# Questions at the Interface: A Nanobody Meets Polyprenol Monophosphomannose Synthase

The target is polyprenol monophosphomannose synthase from a Nitrososphaerales archaeon; the chain shown may be one domain of it.

Target sequence: MARIAILIPTYNERDNIPILIDDIFKILSNGHDVHIVVIDDNSPDGTAQVVKKVSEHKNNVHLLSRPGKYGIGSAYIDGLIWSGSNLSPDVFVQMDADLSHPSYYLPELVKNILEGYDVVIGSRYVEGGGSVSWSWRRKMISKGANLITRLLLRIREKDATSGFRALSIRAVHKLLGFNLSSKGYAYQIESLFLYSKLKLPIKEVPILFFERRKGMTKLSISEITSFALLIIRMSMTRFRIFN

Starting nanobody, numbered sequentially along the chain: QVQLVESGGGLVQAGDSLRLSCAASGRISSYYAMGWFRQALGKEREFVAVISWSDGSTYYTDSVKGRFTISRDNAKNTVYLQMNSLKPEDTAVYYCARGFADPEYLSRNQRYWFYWGQGTQVTVSS

Every gain, loss or lack of change described here, like every structure, is a computed estimate and not a measurement.

## The end of CDR3, beside Asp78 and Asn86

Q: Trial 1. Would you expect R111K and Y115Q, made together near the end of CDR3, to help this binder engage the target?

A: No, together they should hinder engagement; the pair is predicted to be worse than the starting design, which stays the best design so far. In that design, the binder's Arg111 forms a salt bridge with the target's Asp78, and Tyr115 packs against Ser85 and Asn86. The model cannot place the double variant reliably, so its new contacts can't be read. Lys111 keeps the positive charge, while Gln115 gives up an aromatic ring. That loss may matter, but the trial can't separate the two mutations.

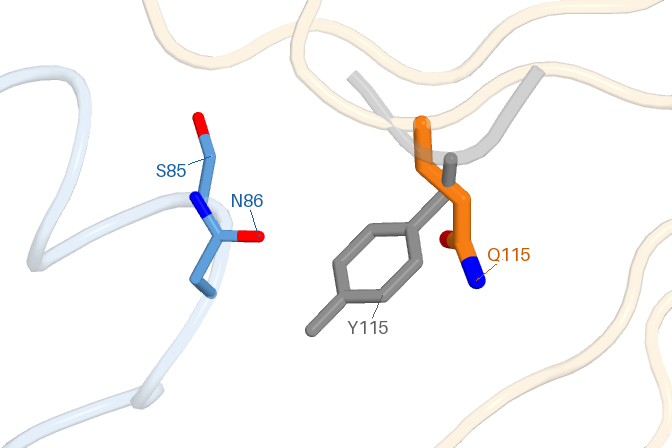
Y115Q laid onto the earlier design's pose, with the old side chain in gray, the new one in orange and the target's Ser85 and Asn86 in blue. These views use one predicted model apiece and draw its polar contacts as dashes; only those that persist from model to model count as bonds in the text.

## CDR1 and CDR2, around Gly84 and Ser88

Q: Trial 2. Would W53L, in CDR2, hurt how this binder sticks to the target?

A: Yes, it's predicted to hurt, and the starting design is kept. Yet Trp53 has no lasting contact with the target to lose. Leucine is smaller and lacks the aromatic ring, but the variant's pose is uncertain, and the contacts offer no explanation for the decline.

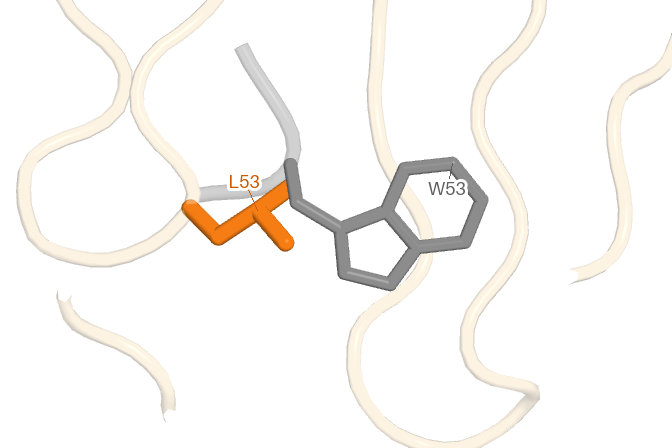
W53L in CDR2, where no target residue is close enough to be drawn.

Q: Trial 3. How does the pair Y32H, in CDR1, and Y112L, in CDR3, alter the interaction between the binder and the target?

A: The interaction is predicted to be diminished, so neither mutation is carried forward. Tyr32 hydrogen-bonds to the backbone of the target's Gly84 and to Ser88, and also packs on Gly84. Tyr112 packs on Ile81. With both replaced, the binder has no dependable modelled position. Both mutations remove a large phenol side chain, which may weaken the fit, though which one costs more is unknown.

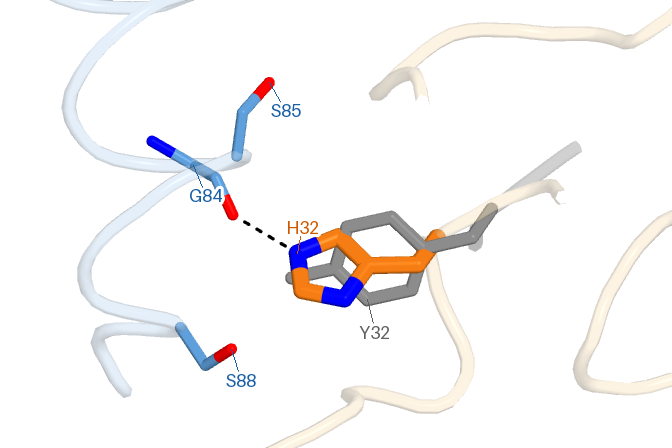
Y32H in CDR1, with the target's Gly84, Ser85 and Ser88.

Q: Trial 4. Would you expect A33V, also in CDR1, to help this binder engage the target?

A: Yes, it should help: the variant is predicted to be better than the starting design and becomes the best design so far. Residue 33 has no steady target contact either as alanine or as valine. The one change seen is a loss, as the backbone hydrogen bond from the binder's Tyr31 to the target's His173 disappears. The contacts therefore don't explain the gain. Valine's extra bulk may act within the binder itself, but nothing here shows that.

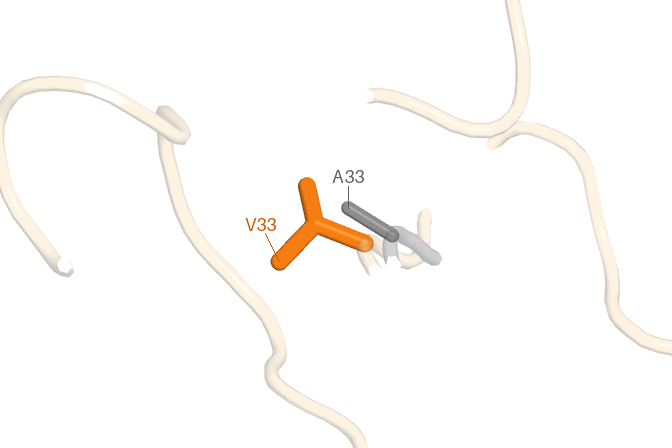
A33V in CDR1, where no target residue is close enough to be drawn.

## From Asp78 across to the Ile169–His173 helix

Q: Trial 5. Would R111Y, in CDR3, hurt how this binder sticks to the target?

A: Yes, it's predicted to hurt badly, and the design carrying Val33 remains the best. Arg111 is the salt-bridge partner of the target's Asp78. Tyrosine has no positive charge to offer that aspartate, which is a likely reason for the large drop. This mutation stands alone, so the loss belongs to it, even though the variant's pose is too uncertain to show what Tyr111 does instead.

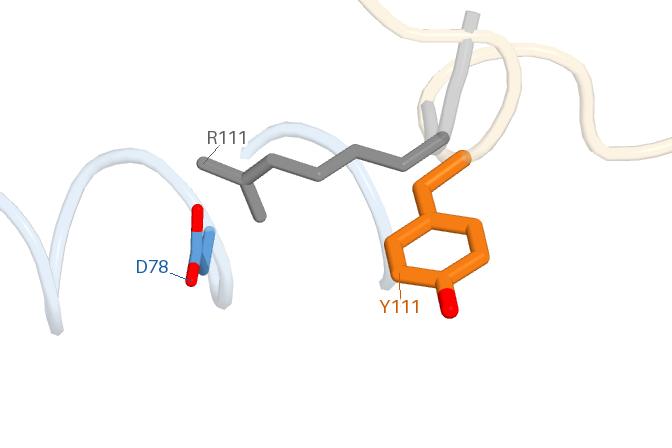
R111Y laid onto the earlier design's pose, with the target's Asp78.

Q: Trial 6. How do the neighbouring CDR1 mutations Y31R and Y32D alter the interaction between the binder and the target?

A: The interaction is predicted to be greatly diminished, and both are dropped. Tyr31 packs on the target's Ile169, Arg170 and His173, while Tyr32 bonds to Ser88 and the Gly84 backbone. Arg31 would bring a positive charge towards the target's own Arg170, a plausible source of repulsion. Asp32 also changes the local charge, so the blame can't be assigned, and no trustworthy pose shows the new contacts.

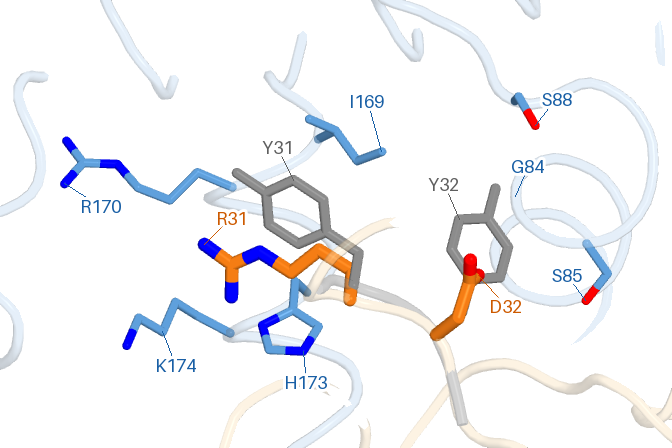
Y31R and Y32D laid onto the earlier design's pose, with the target's Gly84, Ser85, Ser88, Ile169, Arg170, His173 and Lys174.

Q: Trial 7. Would you expect F100Y and Y115R, both in CDR3, to help this binder engage the target?

A: No, the pair should hinder engagement severely, and the best design so far is unchanged. Phe100 packs among the target's Gly84, Ser85, Phe92, Ile169, Val172 and Leu176, a largely greasy setting. Tyr115 packs on Asn86. Tyrosine at 100 adds a polar hydroxyl that may sit poorly there, but Arg115 arrives at the same time, and the model settles on no clear pose for the pair.

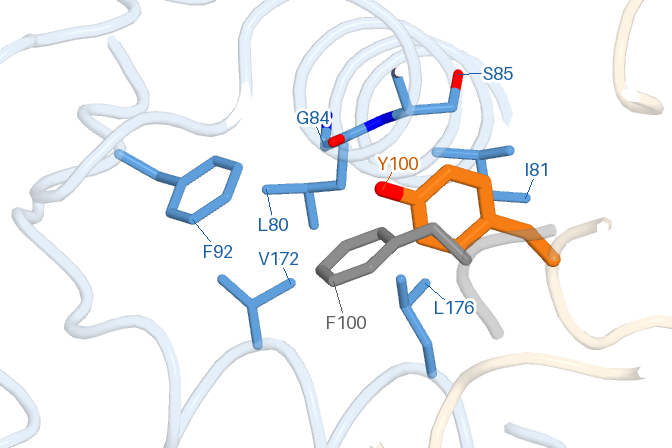
F100Y in CDR3, with the target's Leu80, Ile81, Gly84, Ser85, Phe92, Val172 and Leu176.

Q: Trial 8. Would S29N and Y32D, both in CDR1, hurt how this binder sticks to the target?

A: Yes, they're predicted to hurt a great deal, and neither is kept. Ser29 makes no steady contact, whereas Tyr32 holds its hydrogen bonds to Ser88 and the Gly84 backbone. Asp32 swaps a neutral ring for a negative charge, near a loop that includes the target's own Asp90. Repulsion is possible, but the variant's placement is unclear and Asn29 can't be ruled out as a contributor.

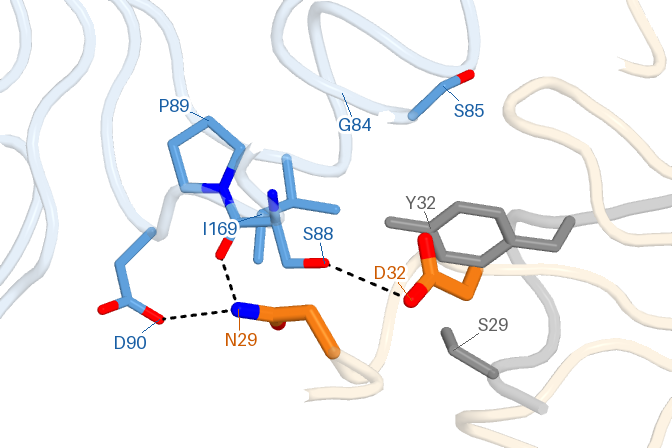
Y32D and S29N in CDR1, with the target's Gly84, Ser85, Ser88, Pro89, Asp90 and Ile169.

## CDR3 over Gly177, Ile81 and Asn86

Q: Trial 9. How does the D102K mutation, in CDR3, alter the interaction between the binder and the target?

A: The interaction is predicted to be greatly diminished by this single change, so Asp102 stays. It is a short side chain packing on the target's Gly177. Lysine is longer and carries the opposite charge, and either feature may be at fault. The variant has no reliable pose to decide between them.

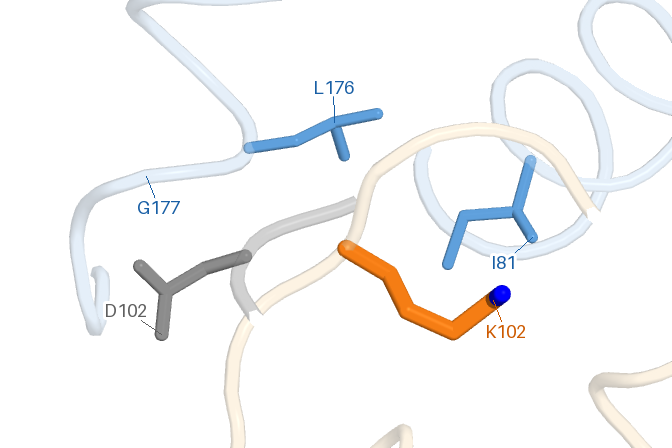
D102K in CDR3, with the target's Ile81, Leu176 and Gly177.

Q: Trial 10. Would you expect F100Y with D102R, two nearby CDR3 mutations, to help this binder engage the target?

A: No, they should hinder it severely, and the best design so far holds. Phe100 loses its purely nonpolar ring among Phe92, Ile169, Val172 and Leu176, while a long, positive arginine replaces the small aspartate at Gly177. Either could disturb the fit. The two were changed together and the resulting pose is poorly defined, so their shares can't be told apart.

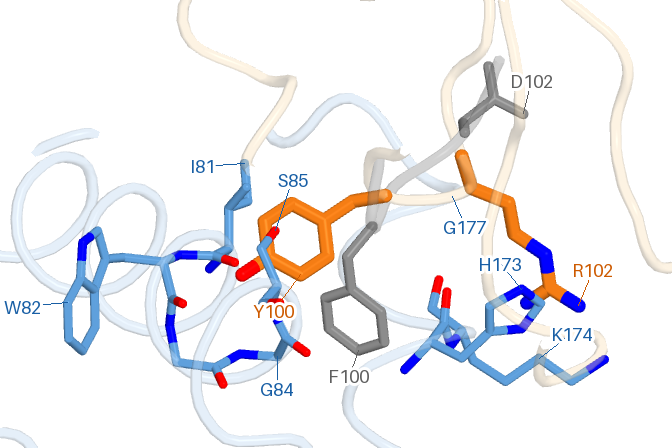
F100Y and D102R laid onto the earlier design's pose, with the target's Ile81, Trp82, Ser83, Gly84, Ser85, His173, Lys174 and Gly177.

Q: Trial 11. Would Y105F and Y115H, both in CDR3, hurt how this binder sticks to the target?

A: No, they should help, actually: the pair is predicted to be better and becomes the best design so far, with Val33 retained. Tyr105 only grazes the target's Ile77, Ile81 and Asn179; Phe105 packs on Ile81. Tyr115 packs on Asn86; His115 hydrogen-bonds to Asn86 and to the backbone of Ser85. A nonpolar ring beside isoleucine and a polar ring beside Asn86 both make chemical sense, though the gain belongs to the pair.

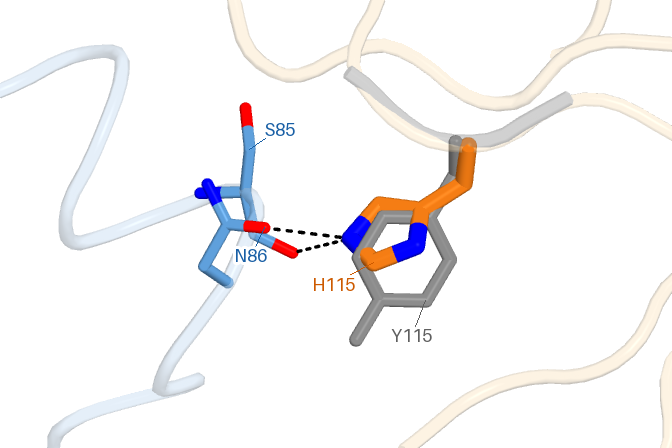
Y115H in CDR3, with the target's Ser85 and Asn86.

## CDR1 and CDR3 on either side of the site

Q: Trial 12. How do Y32N, in CDR1, and W53L, in CDR2, alter the interaction between the binder and the target?

A: The interaction is predicted to be enhanced, and both mutations join the best design so far. Asn32 keeps both of Tyr32's hydrogen bonds, to Ser88 and to the Gly84 backbone, with a smaller side chain. Leu53, like Trp53, has no steady contact. Elsewhere, the binder's Arg27 now bonds to the Ser88 backbone, although it also lies against the target's Arg3, a like charge. In exchange, Tyr112 loses its contacts with Asp78, and Phe114 no longer packs on Ser85. The smaller Asn32 may make room for Arg27, but the trial doesn't isolate it.

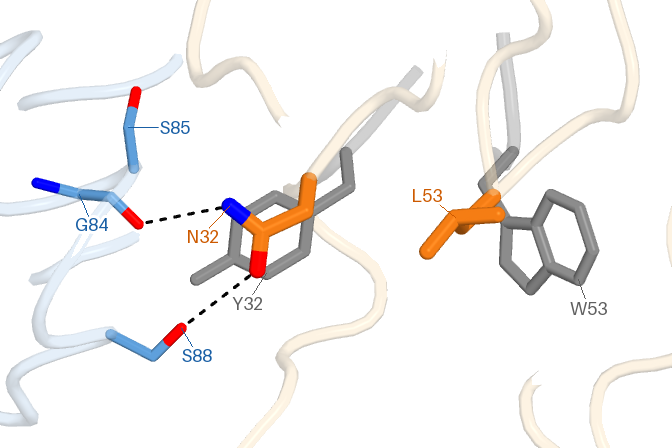
Y32N and W53L, with the target's Gly84, Ser85 and Ser88.

Q: Trial 13. Would you expect D102E, in CDR3, to help this binder engage the target?

A: No, it should hinder engagement badly, and Asp102 is kept. The charge is unchanged, but the side chain is longer. In the current best design Asp102 has no steady contact, while Glu102 packs on Gly177. Tyr112 regains its contacts with Asp78, and His115 bonds to Asn86 but loses the Ser85 backbone; Arg98 stops packing on Ser85. This mix of gains and losses doesn't account for so large a drop. The extra length may be unwelcome.

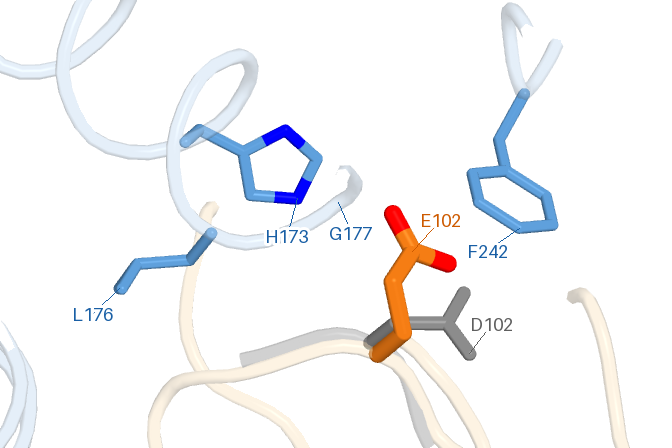
D102E in CDR3, with the target's His173, Leu176, Gly177 and Phe242.

Q: Trial 14. Would Y31F, in CDR1, and F100I, in CDR3, hurt how this binder sticks to the target?

A: Yes, they're predicted to hurt greatly, and both are set aside. Tyr31 packs on Ile169, Arg170 and His173, and Phe31 would lack only its hydroxyl. Ile100 stays greasy but loses the flat aromatic ring that packs against Phe92, Ile169, Val172 and Leu176. That lost ring may be costly, yet the pair leaves the question open, and the variant can't be positioned with confidence.

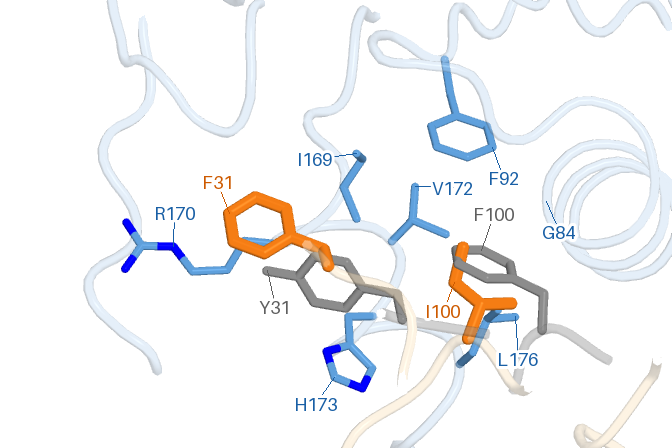
F100I and Y31F, with the target's Gly84, Phe92, Ile169, Arg170, Val172, His173 and Leu176.

## The outer stretch of CDR3 and its neighbours

Q: Trial 15. How do E104Q and R108H, both in CDR3, alter the interaction between the binder and the target?

A: The interaction is predicted to be greatly diminished, so Glu104 and Arg108 remain. Neither does much at the surface: Glu104 has no steady contact, and Arg108 just brushes the target's Asn243. After the change, Ala101 packs on Leu176, but His115 loses its hydrogen bond to the Ser85 backbone. That single loss seems too small to explain the result.

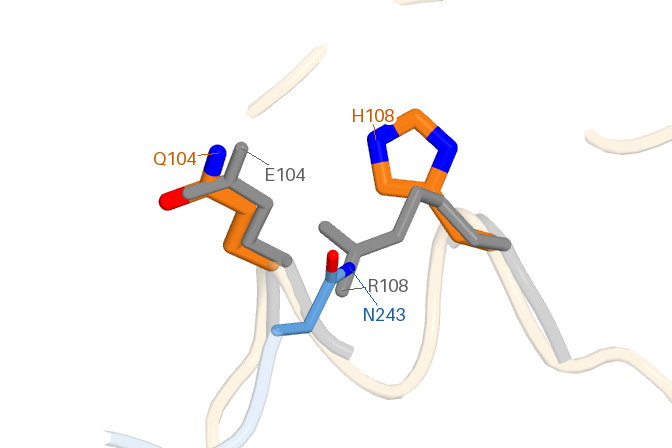
E104Q and R108H in CDR3, with the target's Asn243.

Q: Trial 16. Would you expect Y31H, in CDR1, with E104S, in CDR3, to help this binder engage the target?

A: No, the pair should hinder engagement severely, and the best design so far stands. Tyr31 lies against Ile169, Arg170 and His173; histidine offers a smaller, more polar ring there, which may pack less well. Glu104 touches nothing steadily, so its replacement by serine has no visible contact to break. The new pose is unsettled, and the mutations aren't separated.

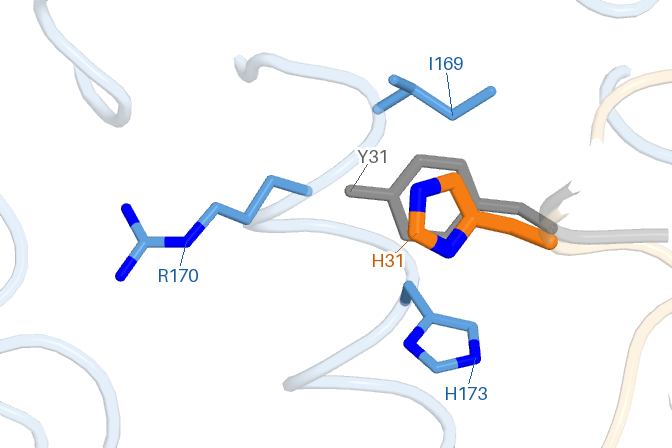
Y31H laid onto the earlier design's pose, with the target's Ile169, Arg170 and His173.

Q: Trial 17. Would F100I and F114Y, both in CDR3, hurt how this binder sticks to the target?

A: Yes, they're predicted to hurt greatly, and neither is adopted. Phe100 fills the greasy area around Phe92, Ile169, Val172 and Leu176, while Phe114 packs on Ile81 and Trp82. One mutation removes an aromatic ring and the other adds a polar hydroxyl beside nonpolar residues. Both could weaken packing, but no firm pose shows how, or which matters more.

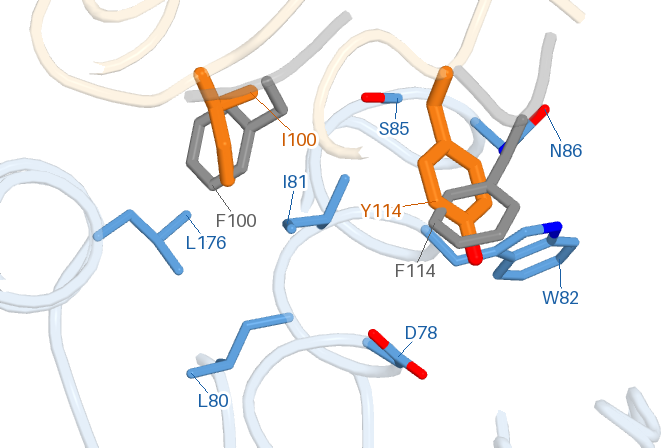
F100I and F114Y in CDR3, with the target's Asp78, Leu80, Ile81, Trp82, Ser85, Asn86 and Leu176.

The overall best is therefore the design from trial 12, carrying Y32N, A33V, W53L, Y105F and Y115H. It is predicted to be far better than the starting nanobody.

Final nanobody sequence: QVQLVESGGGLVQAGDSLRLSCAASGRISSYNVMGWFRQALGKEREFVAVISLSDGSTYYTDSVKGRFTISRDNAKNTVYLQMNSLKPEDTAVYYCARGFADPEFLSRNQRYWFHWGQGTQVTVSS

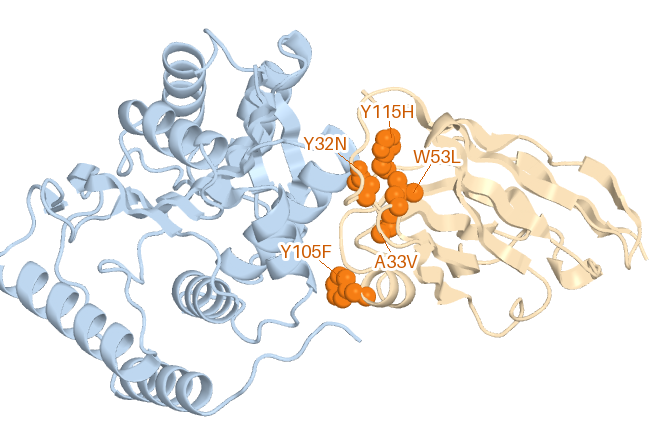
The whole final complex, with the target in pale blue, the binder in pale orange and the side chains that differ from the start as orange spheres.

## What this target wants from a binder

The predictions favor a greasy aromatic anchor in CDR3. Phe100 sits among Phe92, Ile169, Val172 and Leu176, and every design that replaces it, with tyrosine or isoleucine, does far worse, though always alongside another mutation. Phe114 and Tyr112 add packing on Ile81, and Phe105 is a favorable part of the final set.

At Asp78, they favor arginine. Losing the charge through R111Y is very costly on its own; lysine was tried only with Y115Q, so its own effect is unsettled.

Near Gly84 and Ser88, a compact, neutral, polar side chain suits position 32. Asparagine keeps the hydrogen bonds, whereas both designs with aspartate, nearly the same size but negatively charged, fare far worse, with partners that blur the comparison. At position 31, tyrosine is best left against Ile169, Arg170 and His173: arginine, phenylalanine and histidine all appear in much poorer designs, never alone.

Beside Ser85 and Asn86, histidine at 115 looks favorable, while glutamine and arginine appear only in losing pairs. At position 102, keep the short aspartate, since lysine and glutamate each do badly alone and arginine does so in a pair.

Finally, be wary of judging by contacts alone. A33V helps without touching the target, and W53L is unfavorable by itself early on but part of a successful pair later. A residue's value can depend on the design around it.